The target is 6-pyruvoyl tetrahydrobiopterin synthase from Astigmata: MSTIKPLIYLTRIEKFSSAHRLFNQHYNDERKNVDTFGKCTNIHGHNYTLEVTIKGPVNERTGMVMNIVDLKKIIEDNVLNLLDHKYIDKDVEYFFDNGQSPVISTSENICIFIWQQIVKHLPNTVKLHCIKLHETDKNKVKYYGESV

The starting antibody Fv, numbered sequentially along each chain: VH: QVQLQQSDAELVKPGASVKISCKASGYTFTEFAIHWAKQKPEQGLEWIGYIRPERDKTKYNEKFKGKATLTADKSSSTAYMQLNSLTSEDSAVYFCKRQGNGHWGQGTTLTVSS VL: DIQMTQSPASLSVSVGETVTITCRASENIIYFVAWYQQKQGKSPQLLVYAASALQDGVPSRFSGSGSGTQYSLKINSLQSEDFGSYYCQHIYNTGRTFGGGTRLEIK

Predicted starting complex, target first:
Amino acid sequence: MSTIKPLIYLTRIEKFSSAHRLFNQHYNDERKNVDTFGKCTNIHGHNYTLEVTIKGPVNERTGMVMNIVDLKKIIEDNVLNLLDHKYIDKDVEYFFDNGQSPVISTSENICIFIWQQIVKHLPNTVKLHCIKLHETDKNKVKYYGESV
Amino acid sequence: QVQLQQSDAELVKPGASVKISCKASGYTFTEFAIHWAKQKPEQGLEWIGYIRPERDKTKYNEKFKGKATLTADKSSSTAYMQLNSLTSEDSAVYFCKRQGNGHWGQGTTLTVSS
Amino acid sequence: DIQMTQSPASLSVSVGETVTITCRASENIIYFVAWYQQKQGKSPQLLVYAASALQDGVPSRFSGSGSGTQYSLKINSLQSEDFGSYYCQHIYNTGRTFGGGTRLEIK
Repeated sequence: MSTIKPLIYLTRIEKFSSAHRLFNQHYNDERKNVDTFGKCTNIHGHNYTLEVTIKGPVNERTGMVMNIVDLKKIIEDNVLNLLDHKYIDKDVEYFFDNGQSPVISTSENICIFIWQQIVKHLPNTVKLHCIKLHETDKNKVKYYGESV
Repeated sequence: QVQLQQSDAELVKPGASVKISCKASGYTFTEFAIHWAKQKPEQGLEWIGYIRPERDKTKYNEKFKGKATLTADKSSSTAYMQLNSLTSEDSAVYFCKRQGNGHWGQGTTLTVSS
Repeated sequence: DIQMTQSPASLSVSVGETVTITCRASENIIYFVAWYQQKQGKSPQLLVYAASALQDGVPSRFSGSGSGTQYSLKINSLQSEDFGSYYCQHIYNTGRTFGGGTRLEIK
């Protein structure tokens, strides 16, 4: 006999505030940064909304996919403590100087960074499904951990 | 135009210390980290660490903690790497490099010989 | 710790040929790969960052590609000044490991 278990998607929402700028340190001509990124080459801030979605079966003993308090702690310890009230491009190693190829602090790259910080701390009973990051009311990005 | 000028080659005895300099020009020295790397012919390149001159913040590869000490002098726009307790394993070419745009110093050859 | 396995260790080729150098990472490094050229007695020079982005001033005959654990540097229509050593580097985490290098020699 086969057992059918519902697959549940659980989303935790958090907010944080960070300063950043868009700047490519590999351009030899500083005017090229202004031409590429415009006003975003100046330091500015956003109030981000972060949605973390995990998926998995309901645990028979607890009735939960995962304890939401544990998910909250993972996000706080591994994301919010690194990003909230920070100047990303100077305070966060991943964006300050990622070796010889610094990562530009776009919403896309911040979203990828958050995925990396969360995925390695989840219990193996659930899977990370999606990171959605709202930079503004109008601008959001999603990452499913997929590659082309 | 970014330039990094390193100090001349050194020939030293085991157990000594050496201090290699990297003088930067063509940009605002305090805005970018200076990285250091070691190159032995057989082992390729190894990252040693960086210094952020603005507040003298350093980060080291664990392999080089205790071996290398990174400092910077903002008034002369010069980064320094001191290597202690030298052995033949420290014989290599050492490079400084500015964060980001791919500019490297010319390298400093260190020979540790009894 | 992420290992970078670079191949081939050496190549003997003629001017005008096309060369591909590969780097395999021991785990997914999500495009955080740089490629360097080093001529004998000189410092390394950055060619490609973020797996495929060409550094300013690098000729368009150089290109980087790859994803996940597999990355490549391709040199089209090799020129005499392209001979030397090539290194990949991951920059995904604090290890910042270099590949073992590829010596590109004139045939």

All structures here are computed models, and every binding outcome is a prediction rather than a measurement.

When VH Y50N and VL I30T are introduced into the starting design, predicted binding improves. VH Y50 hydrogen bonds to target E93 and lies against F96, whereas the smaller asparagine only grazes target D97. VL position 30 loses contact with target Q116, while VH R98 gains a hydrogen bond to the target Q25 backbone. Both mutated sites shed contacts, so the benefit may come from the loops settling differently. This variant becomes the working design.

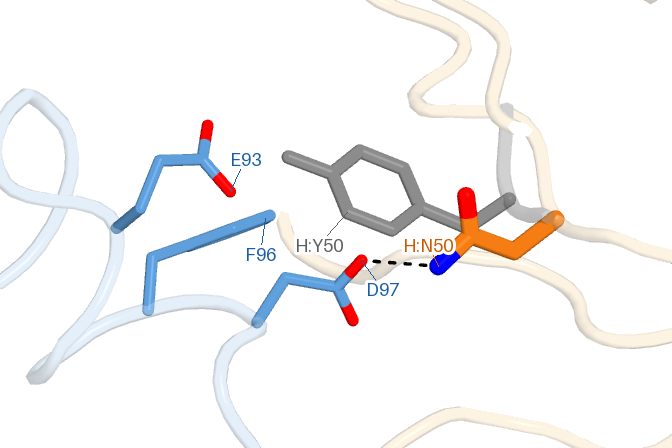
VH Y50N near target E93, F96 and D97, with the old side chain gray, the new one orange and target residues blue. Each close-up shows one of several predicted models, with close polar atoms joined by dashes; the text counts only contacts that most of the models share.

Think of VH H103Y with VL Y49L as a large downgrade to predicted binding. VL Y49 hydrogen bonds to target N24 and rests against H26, while VH H103 only brushes target N28. The variant cannot be placed reliably on the target, so its contacts are unknown, though losing the VL aromatic ring is a plausible cause.

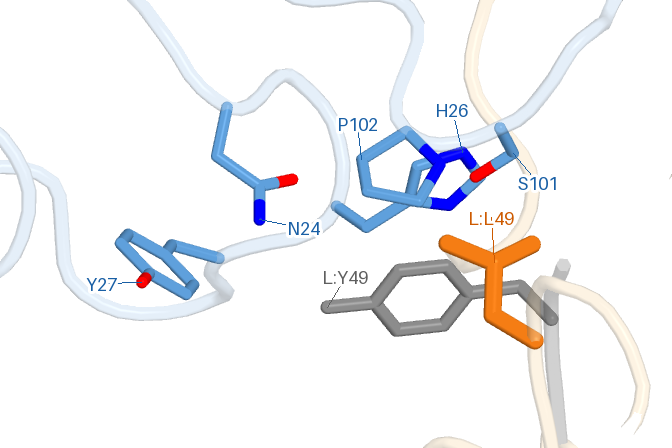
VL Y49L, laid onto the earlier design's pose, with target N24, H26 and Y27.

VH H103I with VL Y92K/R96Y may render the binder less potent than the working design, the models predict. VL Y96 keeps the arginine's hydrogen bond to the target D97 backbone and meets G99, but cannot form its salt bridge. The other mutated sites make little contact before or after. The bond from VL Y49 to target N24 also disappears, so the cost may be spread across the interface.

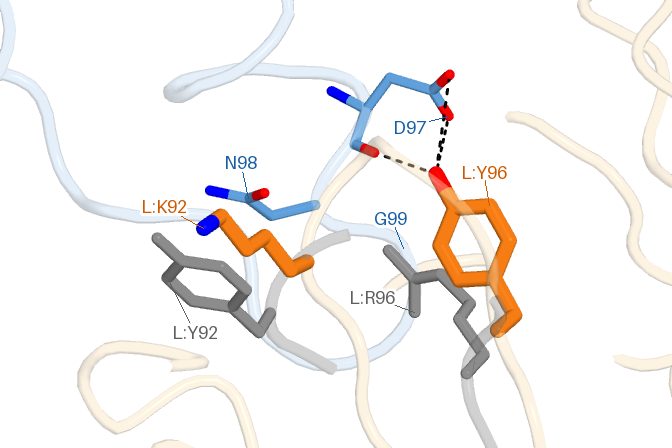
VL Y92K/R96Y beside target D97, N98 and G99.

When VH G100V/G102W is introduced, modelled binding weakens. VH V100 trades the glycine's backbone hydrogen bond to target H26 for packing against Q25, H26 and P102, and VH W102 hardly reaches the target. VH R98 and N101 lose their bonds to the target Q25 backbone, suggesting that the added bulk displaces CDR-H3. Both glycines stay.

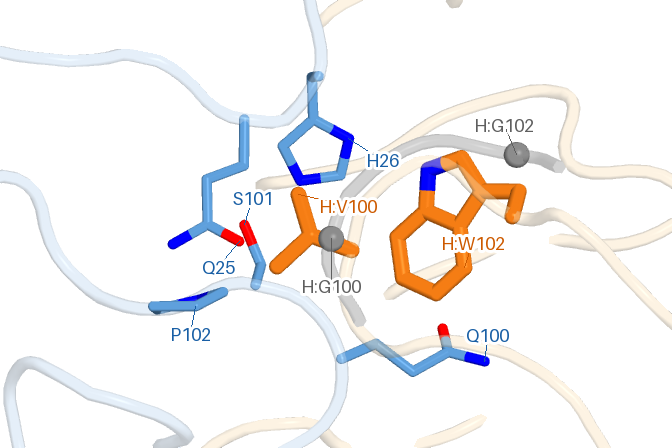
VH G100V/G102W with target Q25, H26 and P102.

Think of VH E54D/Q99T with VL R96G as a predicted upgrade to binding. VH D54 preserves the salt bridge to target K90. VH T99 gives up the glutamine's contacts with target Q25 and F96 and hydrogen bonds to D97, which VL position 96 releases on becoming glycine. VH H35 now meets target G99 and Q100, so the shorter side chains may let this target loop sit deeper. All three mutations are carried forward.

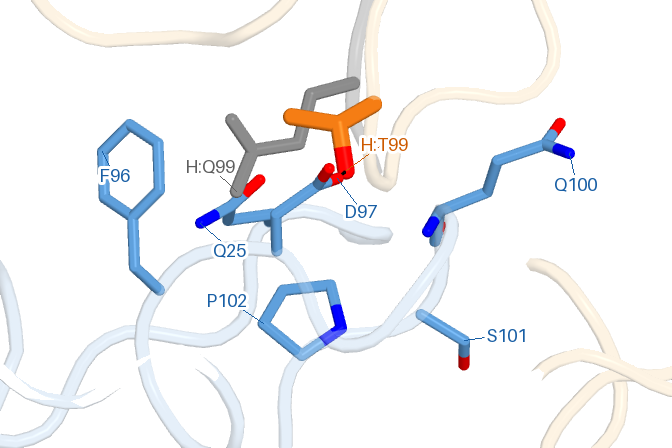
VH Q99T among target Q25, F96, D97 and Q100.

VH R52D/R55K/T99A with VL F32Q is predicted to render the binder far less potent. In the working design, VH R52 engages target K90, E93 and F96, VH R55 pairs with target D91, VH T99 bonds to target D97, and VL F32 lies against target Y94 and V103. No dependable pose emerges for the variant. An aspartate near target E93 could be repelled, but the four mutations cannot be separated.

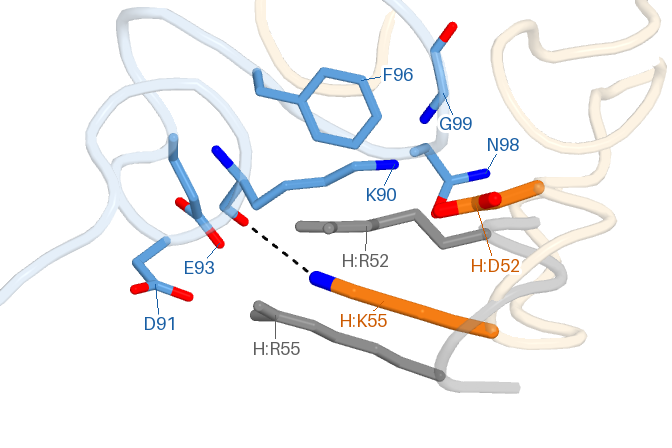
VH R52D/R55K near target K90, D91, E93 and F96.

When VH T58A and VL I91Q/T94H/G95P enter the working design, computed binding improves. VL Q91 retains the isoleucine's packing along target G99, Q100 and S101, and adds a hydrogen bond to S101. VL H94 reaches target E93 and G99, where threonine made no lasting contact. These polar additions plausibly help, although VH A58 and VL P95, both out of contact, could influence loop shape. All four are kept.

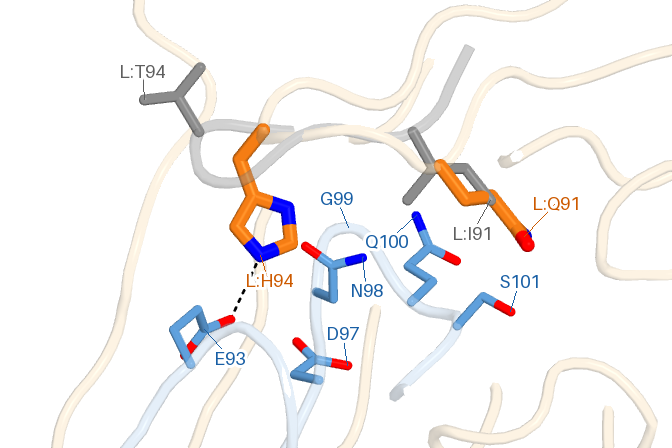
VL I91Q/T94H with target E93, G99, Q100 and S101.

Think of VH R98F/N101G with VL N93K as an upgrade to expected binding. VH F98 lies against target Q25 instead of bonding to its backbone. VH G101 gives up the asparagine's hold on target Q100, which gains hydrogen bonds from VH H35 and W47, perhaps because it has room to settle between the antibody domains. VH F32 also picks up target P102, while VL position 93 remains peripheral. This variant becomes the working design.

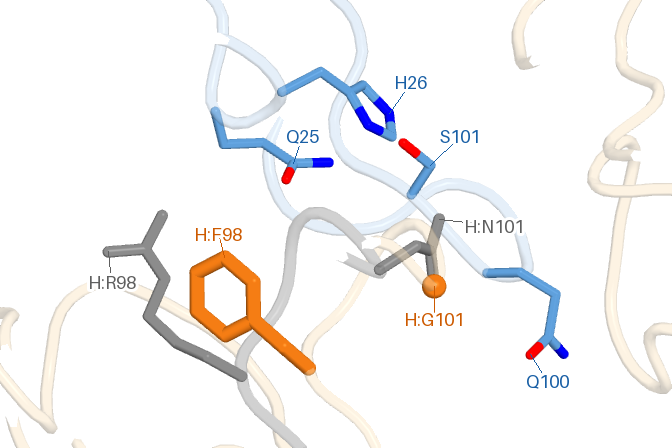
VH R98F/N101G beside target Q25, H26, Q100 and S101.

VH H35L with VL H94S may render the binder less potent, according to the prediction. VH H35 hydrogen bonds to target D97 and Q100, which a leucine side chain cannot do. VL S94 barely reaches target G99, whose backbone the histidine bonded to, and VH W47 loses its bond to target Q100. The target loop appears to be left short of polar partners, and both histidines stay.

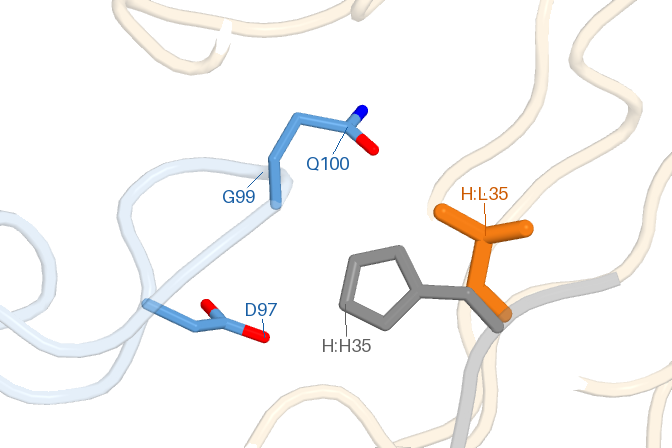
VH H35L with target D97, G99 and Q100.

When VH F32D and VL F32Y/Y49F are introduced, predicted binding is greatly weakened. The VH F32 ring spans target F23, Q25 and P102, whereas aspartate only hydrogen bonds to Q25. VL position 32 shifts from target V103 to S101, and VL F49 stays against target H26 but lacks the hydroxyl to bond with N24. VH H35 also loses its hydrogen bonds. Placing a charge against a largely nonpolar patch is one likely cost.

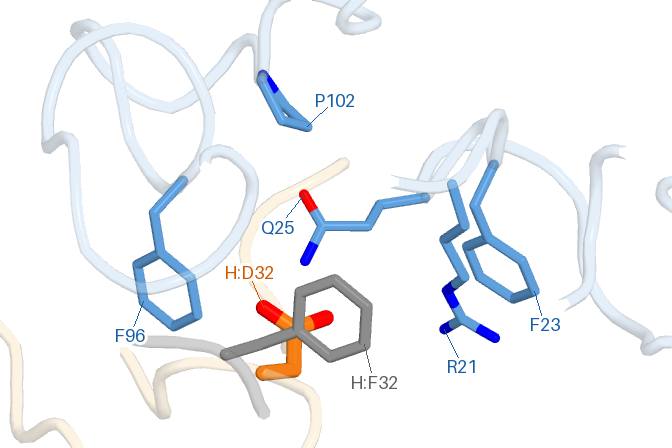
VH F32D near target F23, Q25 and P102.

Think of VH T99Q with VL T30I/H94T/G96S as a downgrade to modelled binding. VH Q99 bonds to target Q25 and the F96 backbone, but gives up the threonine's bonds to target D97 and Q100. VL T94 loses target G99, and VL position 30 remains out of contact. VL S96 gains a bond to target Q100 as VH H35 loses its own. The new contacts apparently fail to repay those displaced.

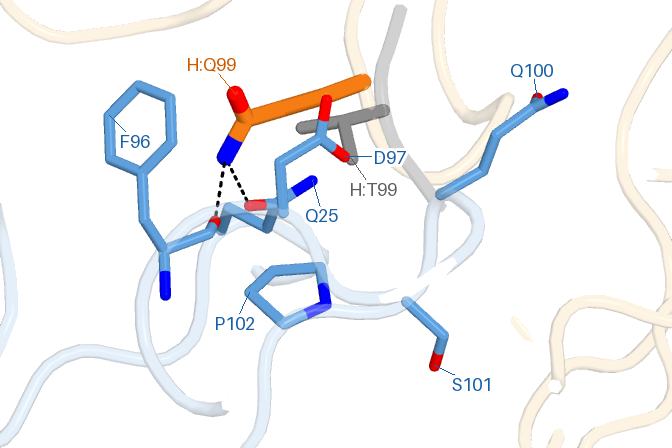
VH T99Q among target Q25, F96, D97 and Q100.

VH F32L with VL Y49K/K93R is expected to render the binder far less potent than the working design. VH L32 keeps target Q25 but misses F23 and P102, hinting that this patch needs the breadth of a ring as well as hydrophobicity. VL K49 still lies along target H26 but loses N24, and VL R93 is as peripheral as the lysine. Either aromatic loss could account for the drop.

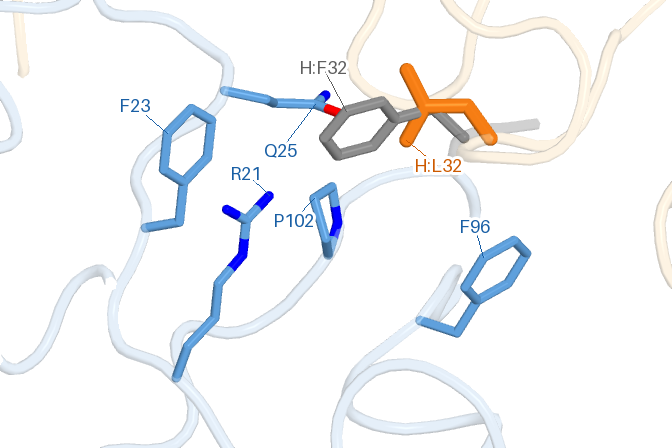
VH F32L with target F23, Q25 and P102.

When VH R52Y/K57R/F98I is introduced, computed binding falls sharply. VH Y52 touches target K90 and F96 but lacks the arginine's salt bridge to E93. VH R57 takes over the bond to the target K90 backbone, while VH I98 loses the phenylalanine's contact with target Q25. Target Q100 also loses its bonds to VH H35 and W47, so the damage seems to extend beyond the mutated sites.

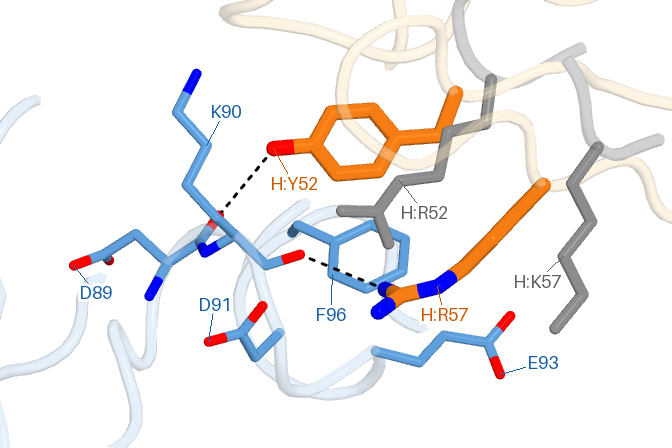
VH R52Y/K57R beside target K90, E93 and F96.

Think of VH T30A/R52Y/H103K with VL Y49H as a severe predicted downgrade. VH Y52 now contacts target F96 and D97, leaving the arginine's partners K90 and E93. VL H49 keeps target H26 but loses the bond to N24. VH positions 30 and 103 scarcely meet the target in either form, which points tentatively to the other two mutations.

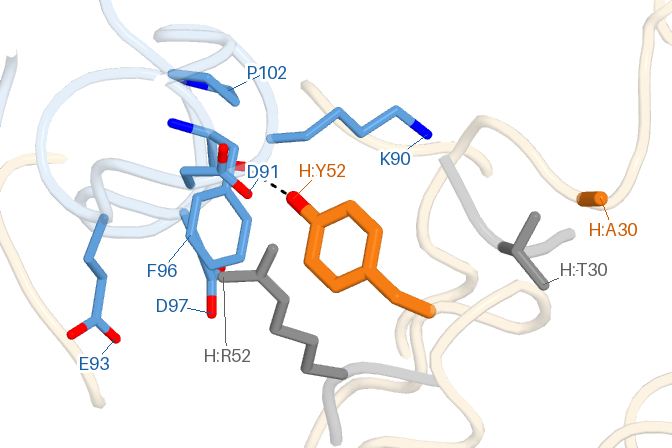
VH T30A/R52Y with target K90, E93, F96 and D97.

VH T99P with VL Y49W may leave the binder about as potent as the working design, by prediction. VH P99 retains the backbone bond to target Q25 and the contact with P102, but loses the bonds to target D97 and Q100. VL W49 covers target N24 and H26, replacing a hydrogen bond with packing. New bonds from VL H94 to target D97 and Q100 may offset the losses, which include the bond from VH H35 to target Q100. The working design is unchanged.

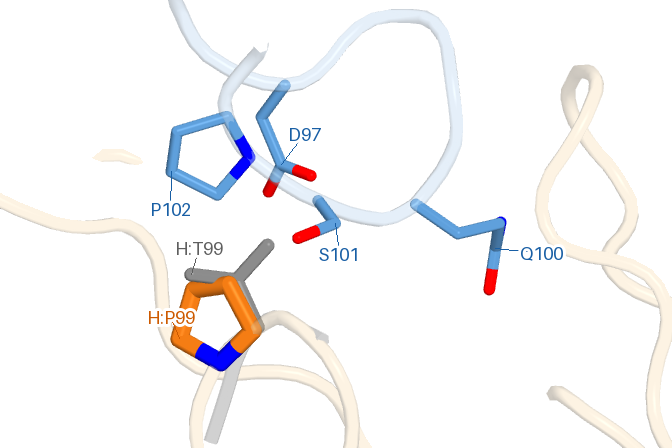
VH T99P near target D97, Q100, S101 and P102.

The best design overall carries VH Y50N/E54D/T58A/R98F/Q99T/N101G and VL I30T/I91Q/N93K/T94H/G95P/R96G, and is predicted to bind far better than the starting Fv.

Its sequence: VH: QVQLQQSDAELVKPGASVKISCKASGYTFTEFAIHWAKQKPEQGLEWIGNIRPDRDKAKYNEKFKGKATLTADKSSSTAYMQLNSLTSEDSAVYFCKFTGGGHWGQGTTLTVSS VL: DIQMTQSPASLSVSVGETVTITCRASENITYFVAWYQQKQGKSPQLLVYAASALQDGVPSRFSGSGSGTQYSLKINSLQSEDFGSYYCQHQYKHPGTFGGGTRLEIK

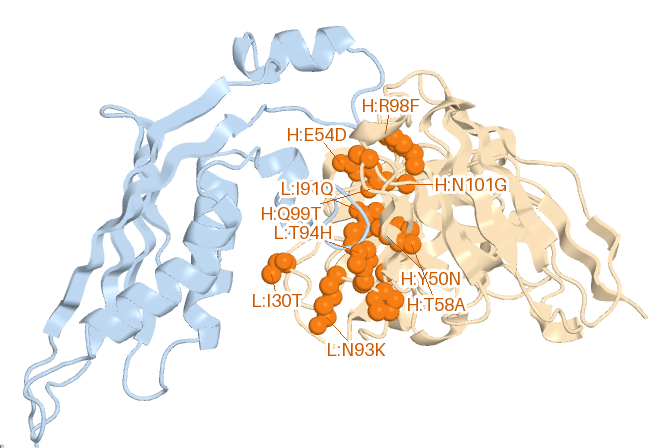
The whole final complex, with the target pale blue, the binder pale orange and side chains that differ from the start as orange spheres.

The predictions favor a roomy, polar pocket for the target loop from D97 to P102, especially Q100. VH H35, W47, N50 and K97 and VL Q89, Q91 and H94 line it, mostly with side chains that hydrogen bond to the loop. Compact residues appear to supply the room: threonine at VH 99, where proline also seems tolerated, and glycine at VH 100, VH 101 and VL 96.

Around that pocket, the models favor aromatic rings at VH 32 and 98 for the patch around target Q25, and at VL 32 for target V103. VL 49 appears to need a large aromatic that reaches both target N24 and H26, as tyrosine and tryptophan do. Target D91 and E93 are matched by the positive charges of VH R52, R55 and K59.

The changes to avoid are those seen in variants with weaker predicted binding: replacing VH R52 or F32, losing the reach of VL 49 to target N24, making VH 35 nonpolar, and crowding the CDR-H3 glycines. Replacing VH H103 also accompanies poorer predictions, which its contacts do not explain. Every variant combines mutations, so each of these single-position preferences is an inference.